# Side-chain changes in a nanobody against a Klebsiella cupin protein

An arginine ends the target chain shown here, offering a binder a positive charge and a long side chain to lie against. The target is a cupin domain-containing protein from Klebsiella, possibly a single domain of it, and the binder is a nanobody.

Target sequence: GARPTGGAPQVAGAMIYGEPQDAFTCGLFSSTEGSFTMTYPFTEHATVLEGEVELTVAGGEPQRFAPGDSWFVKQGTEVEWKILTPRFVKHYLANVETR

Starting nanobody: EVQLVESGGGVVQPGGSLRLSCAASGFTFSTAIMYWYRQAAGIERELIASIISDVIPWYVDSVKGRFTISRDNSENTMYLQMNSLRAEDTGLYYCAALGDDDDDGGYDKYWGQGTLVTVSS

Computed backbone of the complex, before any changes:
Amino acid sequence: GARPTGGAPQVAGAMIYGEPQDAFTCGLFSSTEGSFTMTYPFTEHATVLEGEVELTVAGGEPQRFAPGDSWFVKQGTEVEWKILTPRFVKHYLANVETR
Amino acid sequence: EVQLVESGGGVVQPGGSLRLSCAASGFTFSTAIMYWYRQAAGIERELIASIISDVIPWYVDSVKGRFTISRDNSENTMYLQMNSLRAEDTGLYYCAALGDDDDDGGYDKYWGQGTLVTVSS
Repeated sequence: GARPTGGAPQVAGAMIYGEPQDAFTCGLFSSTEGSFTMTYPFTEHATVLEGEVELTVAGGEPQRFAPGDSWFVKQGTEVEWKILTPRFVKHYLANVETR
Repeated sequence: EVQLVESGGGVVQPGGSLRLSCAASGFTFSTAIMYWYRQAAGIERELIASIISDVIPWYVDSVKGRFTISRDNSENTMYLQMNSLRAEDTGLYYCAALGDDDDDGGYDKYWGQGTLVTVSS
């Protein structure tokens, strides 16, 4: 089997609305090839603009997303990201559910 | 009880480096968004960096390329590596967290006491 690639992906963001500390935001996110796991600290709708990614919700099946595809992930969901292309770009809208 | 305790501040010359630490307890560190803010005298507290997971940092433009945020979930500790320091970086540096203490199921914002960084010749 293949060995994992070394190094973490290089990521970048550009805010369209809001600031990173705001509950409600939207913007662009880009990354190089790589993988990571995160528990979503916000609910997110996102659409792929460039590249491909595979998302696996904990306990579920992997799903592959390509340009024009969208997902919706609720706050608190653990997701494994696997960016499959040298460059990946999404547009996102995110909201933090607070007390 | 949630606690965020910053350390690593001090006096440094322009061009120098410092590494700040934020030791956290009382909430689920690994799922929290962690933040560094700074406050210069007479100015509102400014968000300068944040990190989701240990992979997704964000930086305000004035510190990009000079500061690096990181976290170690096994030690419940966040770091800020500050290089190429400038006089305008002088200020009180606060750790903050948006996280869940398991009380009511929602996320709350928590703050540290701050650590002082002075950049002077």

Every structure and binding change here is a computer prediction, not a laboratory observation. Residues are numbered sequentially along each chain, not by an antibody scheme.

That arginine, Arg99, initially forms salt bridges with Asp104 and Asp108 in the binder's third binding loop, CDR3. CDR1 meets target Gln21, Thr39 and Pro41, while CDR2 covers a largely nonpolar surface that includes Pro20, Phe29, Phe36 and Phe42. Each mutant is made from, and compared with, the best design so far, called the template.

1. What does V55D do to a CDR2 valine that rests against target Pro9 and Phe36? Result: The predicted effect is strongly negative, and the template stays. The mutant cannot be placed reliably on the target. A likely reason is that aspartate must shed water to sit among nonpolar rings, which offer its charge nothing in return.

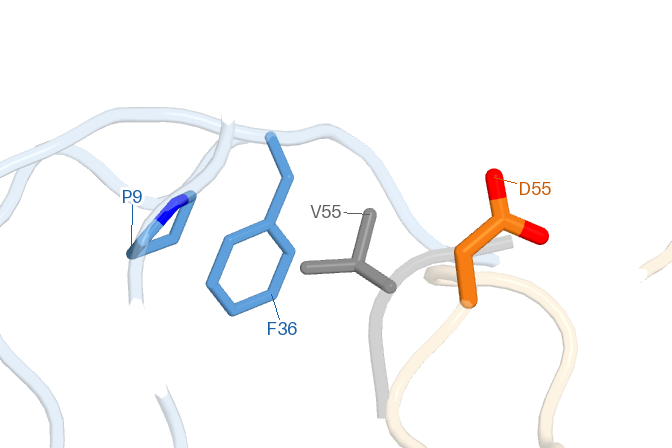
V55D is overlaid on the template's pose near Pro9 and Phe36, with the old side chain gray, the new one orange and target residues blue. The close-ups each come from a single predicted structure, whose polar contacts are dashed; the discussion ignores those that don't recur across predictions.

2. Binder Trp58, in CDR2, lies against target Pro20. How does another aromatic residue fare there, with W58Y? Result: This mutant is predicted to bind far worse and is set aside. No dependable binding arrangement emerges. Proline associates well with aromatic faces, and tyrosine's single ring may supply too little surface.

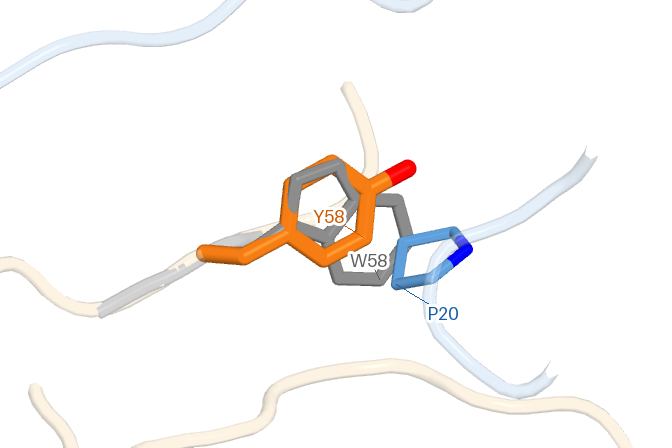
W58Y is shown on the template's pose beside target Pro20.

3. Binder Thr31, in CDR1, touches target Thr39, and Tyr107, in CDR3, touches target Pro41. What follows from enlarging both, with T31W and Y107W? Result: The pair is expected to help, and this mutant becomes the template. Trp31 adds a hydrogen bond to its contact with Thr39. Trp107 keeps Pro41, reaches target Gln75 and makes a backbone-to-backbone hydrogen bond with Arg99. Elsewhere, binder Ile33 gains contact with target Phe42, while Asp108 loses its salt bridge. The added contacts plausibly outweigh that loss, though this comparison cannot apportion the credit.

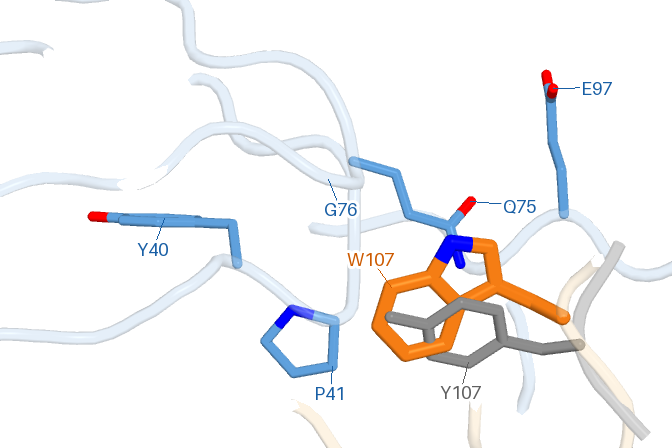
Y107W appears among target Tyr40, Pro41, Gln75, Gly76 and Glu97.

4. Binder Trp31 now bonds to target Thr39, while Asp108 only grazes target Thr98. What if W31K adds a charge to CDR1 and D108L removes one from CDR3? Result: Predicted binding is much worse, so neither change is kept. The model finds no convincing complex. Both changes make the binder more positive, which may suit the neighborhood of Arg99 poorly.

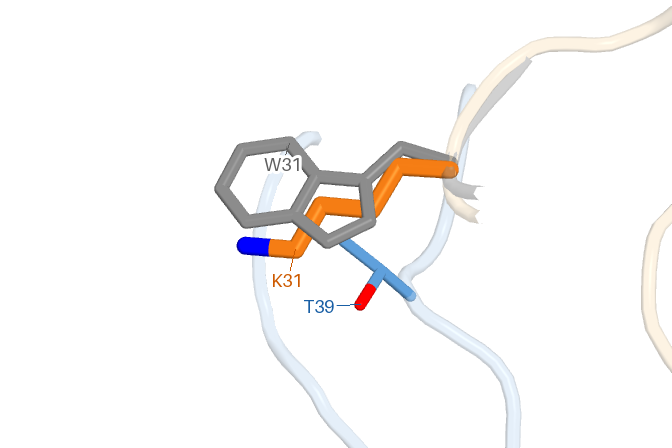
W31K is superimposed on the template's pose next to target Thr39.

5. In CDR3, Gly105 brushes target Arg99 and Asp108 brushes Thr98. How do the larger side chains of G105Y and D108E fare? Result: Together they are expected to hurt greatly, and the template stands. The binder's placement becomes uncertain. Since glutamate preserves the charge, added bulk or the loss of glycine's backbone freedom is the likelier cause.

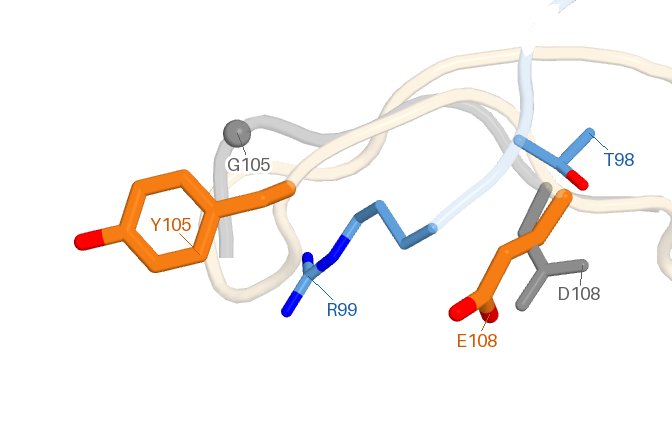
G105Y and D108E are laid over the template's pose, with target Thr98 and Arg99.

6. Asp100, in CDR3, has no lasting contact with the target. What does D100P do? Result: The predicted effect is positive, and Pro100 joins the template. The proline has no lasting contact either, but other binder residues shift. Ser30 gains a backbone-to-backbone hydrogen bond with target Gly1, Ser53 meets target Ala2 and Val55 meets target Pro4, while Ile33 leaves Phe42. Proline restricts the backbone and may hold the loop in a useful shape, although removing the charge could also matter.

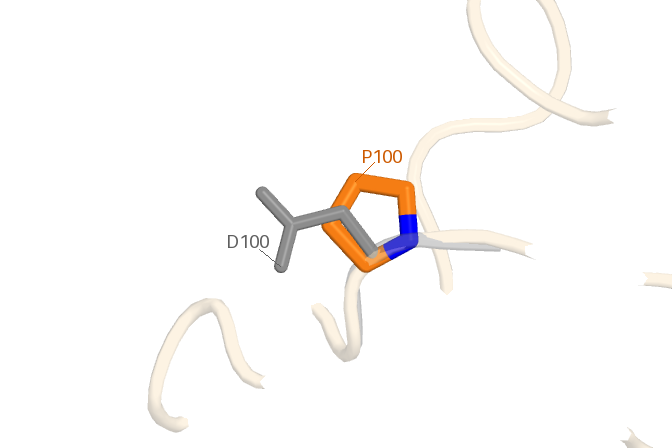
D100P is shown with no target residue near enough to draw.

7. Binder Trp58 contacts target Pro20, and Leu98, in CDR3, contacts target Val96. What happens when W58L removes an aromatic side chain and L98F introduces one? Result: The mutant is predicted to bind much worse and is dropped. It has no trustworthy bound structure. Leucine may be a poor substitute for tryptophan's flat face, or phenylalanine may crowd Val96.

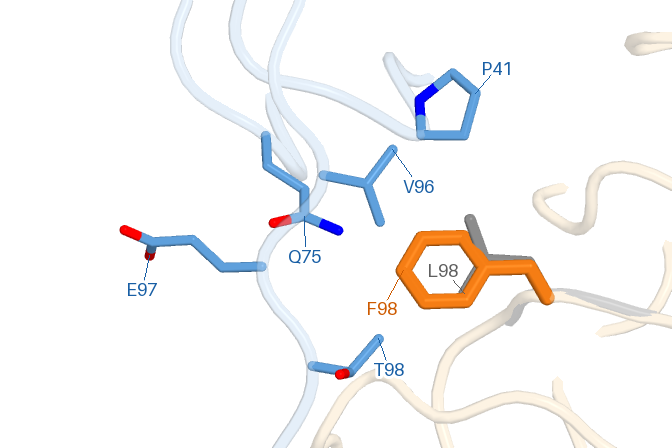
L98F is placed on the template's pose among target Pro41, Gln75, Val96, Glu97 and Thr98.

8. Binder Trp31 still leans on target Thr39. What comes of shrinking it with W31S? Result: The change is expected to help and is carried forward. Serine also sits against Thr39, so that contact apparently needs no large ring. A small polar residue may simply fit more easily. This also suggests, without proving it, that Y107W drives the gain in mutant 3.

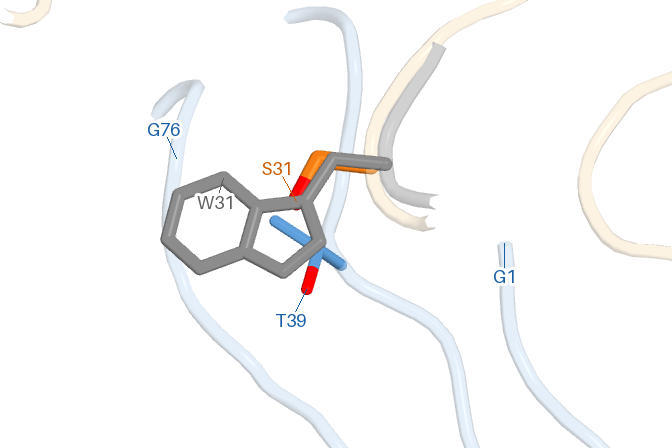
W31S is seen with target Gly1, Thr39 and Gly76.

9. What if W58M puts a flexible nonpolar chain where the binder's tryptophan meets target Pro20? Result: A large negative effect is predicted, and Trp58 stays. The model cannot settle on a bound position. Considered alongside tyrosine, methionine suggests that neither an aromatic ring nor hydrophobicity is sufficient, and that tryptophan's broad, rigid shape matters.

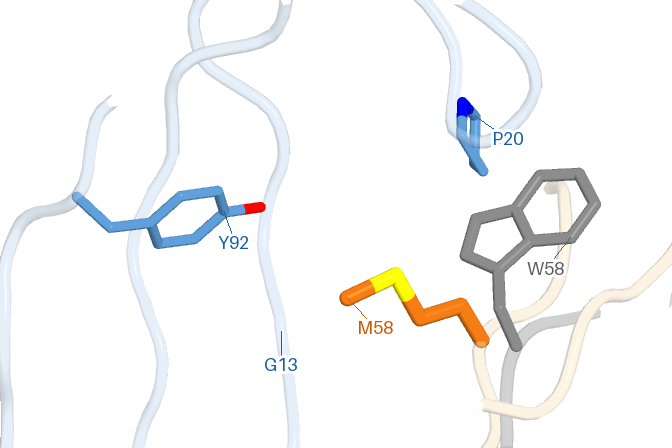
W58M appears with target Gly13, Pro20 and Tyr92.

10. Tyr35, in CDR1, presses against target Gln21, and Pro57, in CDR2, just reaches target Val11. What do Y35N and P57R do together? Result: They are expected to hurt badly, and both are discarded. There is no reliable complex to inspect. Asparagine may be too short to reach Gln21, while arginine may loosen CDR2 and bring charge to a nonpolar patch.

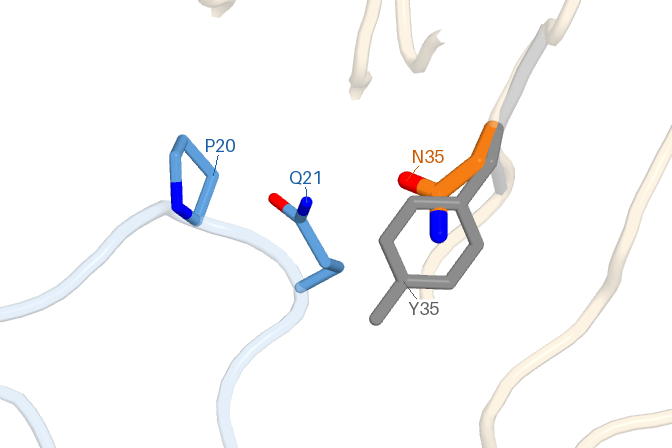
Y35N is overlaid on the template's pose beside target Pro20 and Gln21.

11. Binder Ala32, in CDR1, has no regular target partner, Val55 touches target Pro4, Pro9 and Phe36, and Asp108 again forms a salt bridge with Arg99. What is the effect of A32L, V55M and D108Q? Result: Far worse binding is predicted, leaving the template unchanged. No clear docking arrangement is found. Glutamine cannot form the salt bridge, and either larger nonpolar residue could cause crowding, but these possibilities cannot be separated.

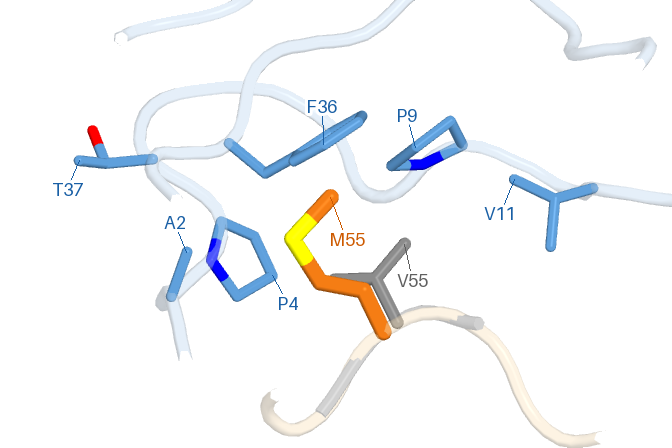
V55M is set on the template's pose among target Ala2, Pro4, Pro9, Val11, Phe36 and Thr37.

12. Ser50, in CDR2, skims target Pro20, while Gly106 and Lys109, in CDR3, skim target Arg99 and Gln21 respectively. How do S50Q, G106A and K109N fare? Result: The mutant is predicted to bind better and becomes the template. Ala106 now rests against Arg99. Gln50 has only faint contact with Pro20 and Gln21, as does Asn109 with target Thr98. Alanine's methyl group is a plausible contributor, and so is removing a positive charge, but no change is tested alone.

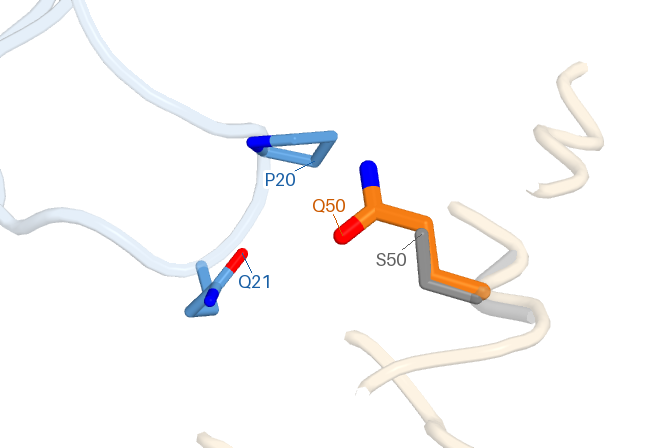
S50Q is shown beside target Pro20 and Gln21.

13. Binder Gln50 grazes target Pro20 and Gln21, while Trp107 lies against Pro41 and Gln75 and bonds to the backbone of Arg99. What follows from Q50M and W107T? Result: The predicted effect is strongly negative, and the template is retained. Met50 makes firmer contact with Pro20, but Thr107 loses the tryptophan's partners and scarcely reaches target Val96. That loss probably outweighs anything methionine adds.

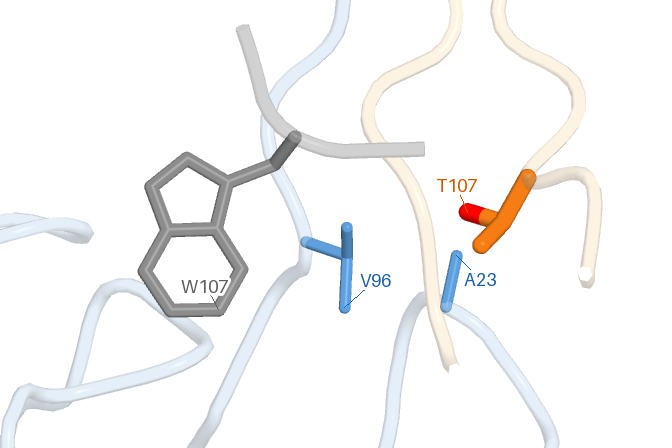
W107T appears near target Ala23 and Val96, with the template laid onto the mutant's pose.

14. Binder Leu98 sits against target Val96. What does shortening it with L98V do? Result: The predicted effect is about neutral, so the template keeps leucine. Valine only brushes Val96 and Thr98, but binder Gln50 gains a hydrogen bond to the backbone of target Pro20, and Trp107 gains contact with Thr98. These adjustments may compensate for the looser fit.

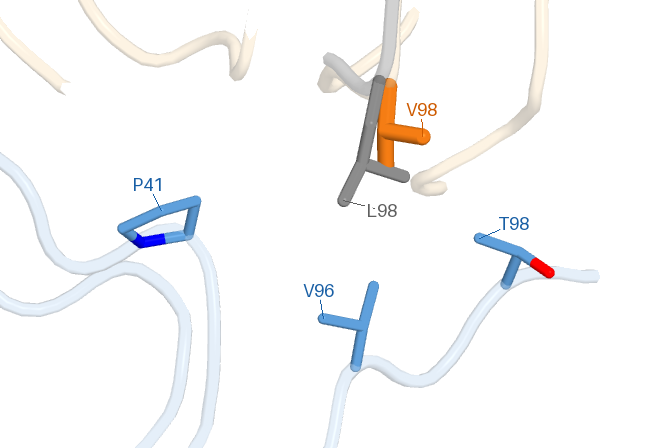
L98V is drawn with target Pro41, Val96 and Thr98.

15. Binder Ser31 touches target Thr39. What happens when S31T adds a methyl group, restoring the starting residue? Result: This mutant is predicted to bind worse, and serine remains. Threonine touches Thr39 too, so the contacts do not explain the difference. Serine's advantage over both threonine and tryptophan is consistent with a preference for small size.

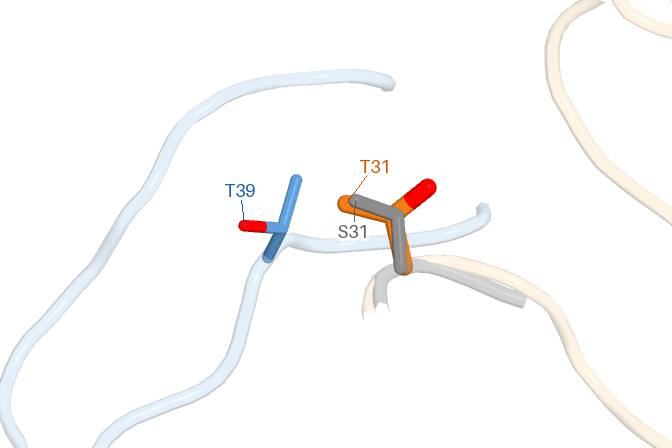
S31T is shown next to target Thr39.

16. In CDR2, Ile52 contacts target Pro41 and Phe42, and Trp58 contacts Pro20. In CDR3, Asp108 lies along Arg99 in a salt bridge. What do I52F, W58Y and D108S do? Result: The combination is expected to hurt severely and is not kept. Phe52 and Tyr58 retain their predecessors' partners, but Ser108 loses the salt bridge and only grazes Thr98 and Arg99. Binder Trp107 gains target Thr39 and Gly76, while Val55 and Ile56 lose target Phe36 and Phe29 respectively. Lost charge pairing and a displaced CDR2 may both contribute, and W58Y is already costly alone in mutant 2.

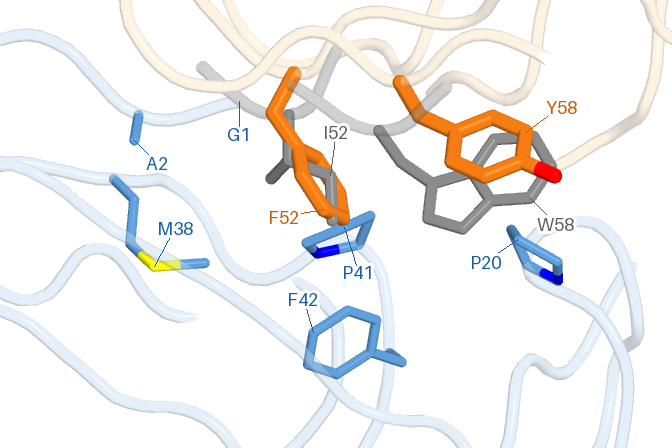
I52F and W58Y appear with target Gly1, Ala2, Pro20, Met38, Pro41 and Phe42.

17. Binder Trp107 spans target Pro41 and Gln75, its backbone bonded to that of Arg99. How does a polar side chain fare, with W107Q? Result: Much worse binding is predicted, and tryptophan stays. Gln107 keeps the backbone bond, touches Gln75 and Thr98, and hydrogen-bonds to the backbone of Pro41, but no longer packs against that proline. The new bond apparently cannot replace a broad ring surface, perhaps because glutamine bonds just as readily to water.

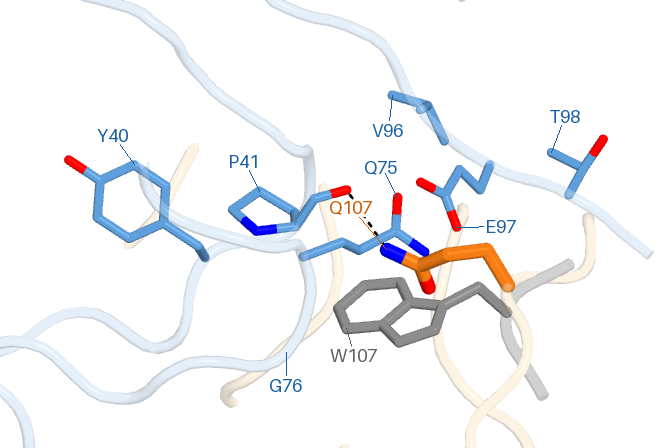
W107Q is seen among target Tyr40, Pro41, Gln75, Gly76, Val96, Glu97 and Thr98.

The best design overall is mutant 12, which is predicted to bind far better than the start and has a confidently modelled interface. Relative to the start, it carries T31S, S50Q, D100P, G106A, Y107W and K109N.

Final nanobody: EVQLVESGGGVVQPGGSLRLSCAASGFTFSSAIMYWYRQAAGIERELIAQIISDVIPWYVDSVKGRFTISRDNSENTMYLQMNSLRAEDTGLYYCAALGPDDDDGAWDNYWGQGTLVTVSS

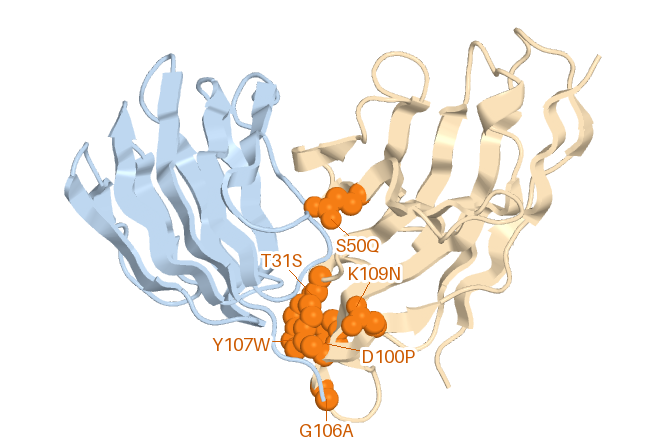
The whole final complex shows the target in pale blue, the binder in pale orange and the side chains that differ from the start as orange spheres.

What, then, does this target want from a binder? The predictions favor broad aromatic faces against its loop prolines, with binder Trp58 on Pro20 and Trp107 on Pro41 and the nearby Gln75. They also favor a nonpolar CDR2, with Ile52 against target Pro41 and Phe42, Val55 against Phe36, and Ile56 against Val11 and Phe29. Around target Arg99, the favored design places acidic Asp101, Asp104 and Asp108 in salt bridges and the small Ala106 alongside, although none of these is tested alone.

Serine is preferred at binder position 31 and proline at 100, while 98 accepts leucine or valine. Binder Ile33, Tyr35 and framework Leu47 complete the modelled interface around target Pro41, Gln21 and Pro20. The predictions argue against replacing either tryptophan with something smaller and against putting aspartate at 55. With less certainty, since other changes always accompany them, they also discourage replacing Asp108, Tyr35 or Gly105.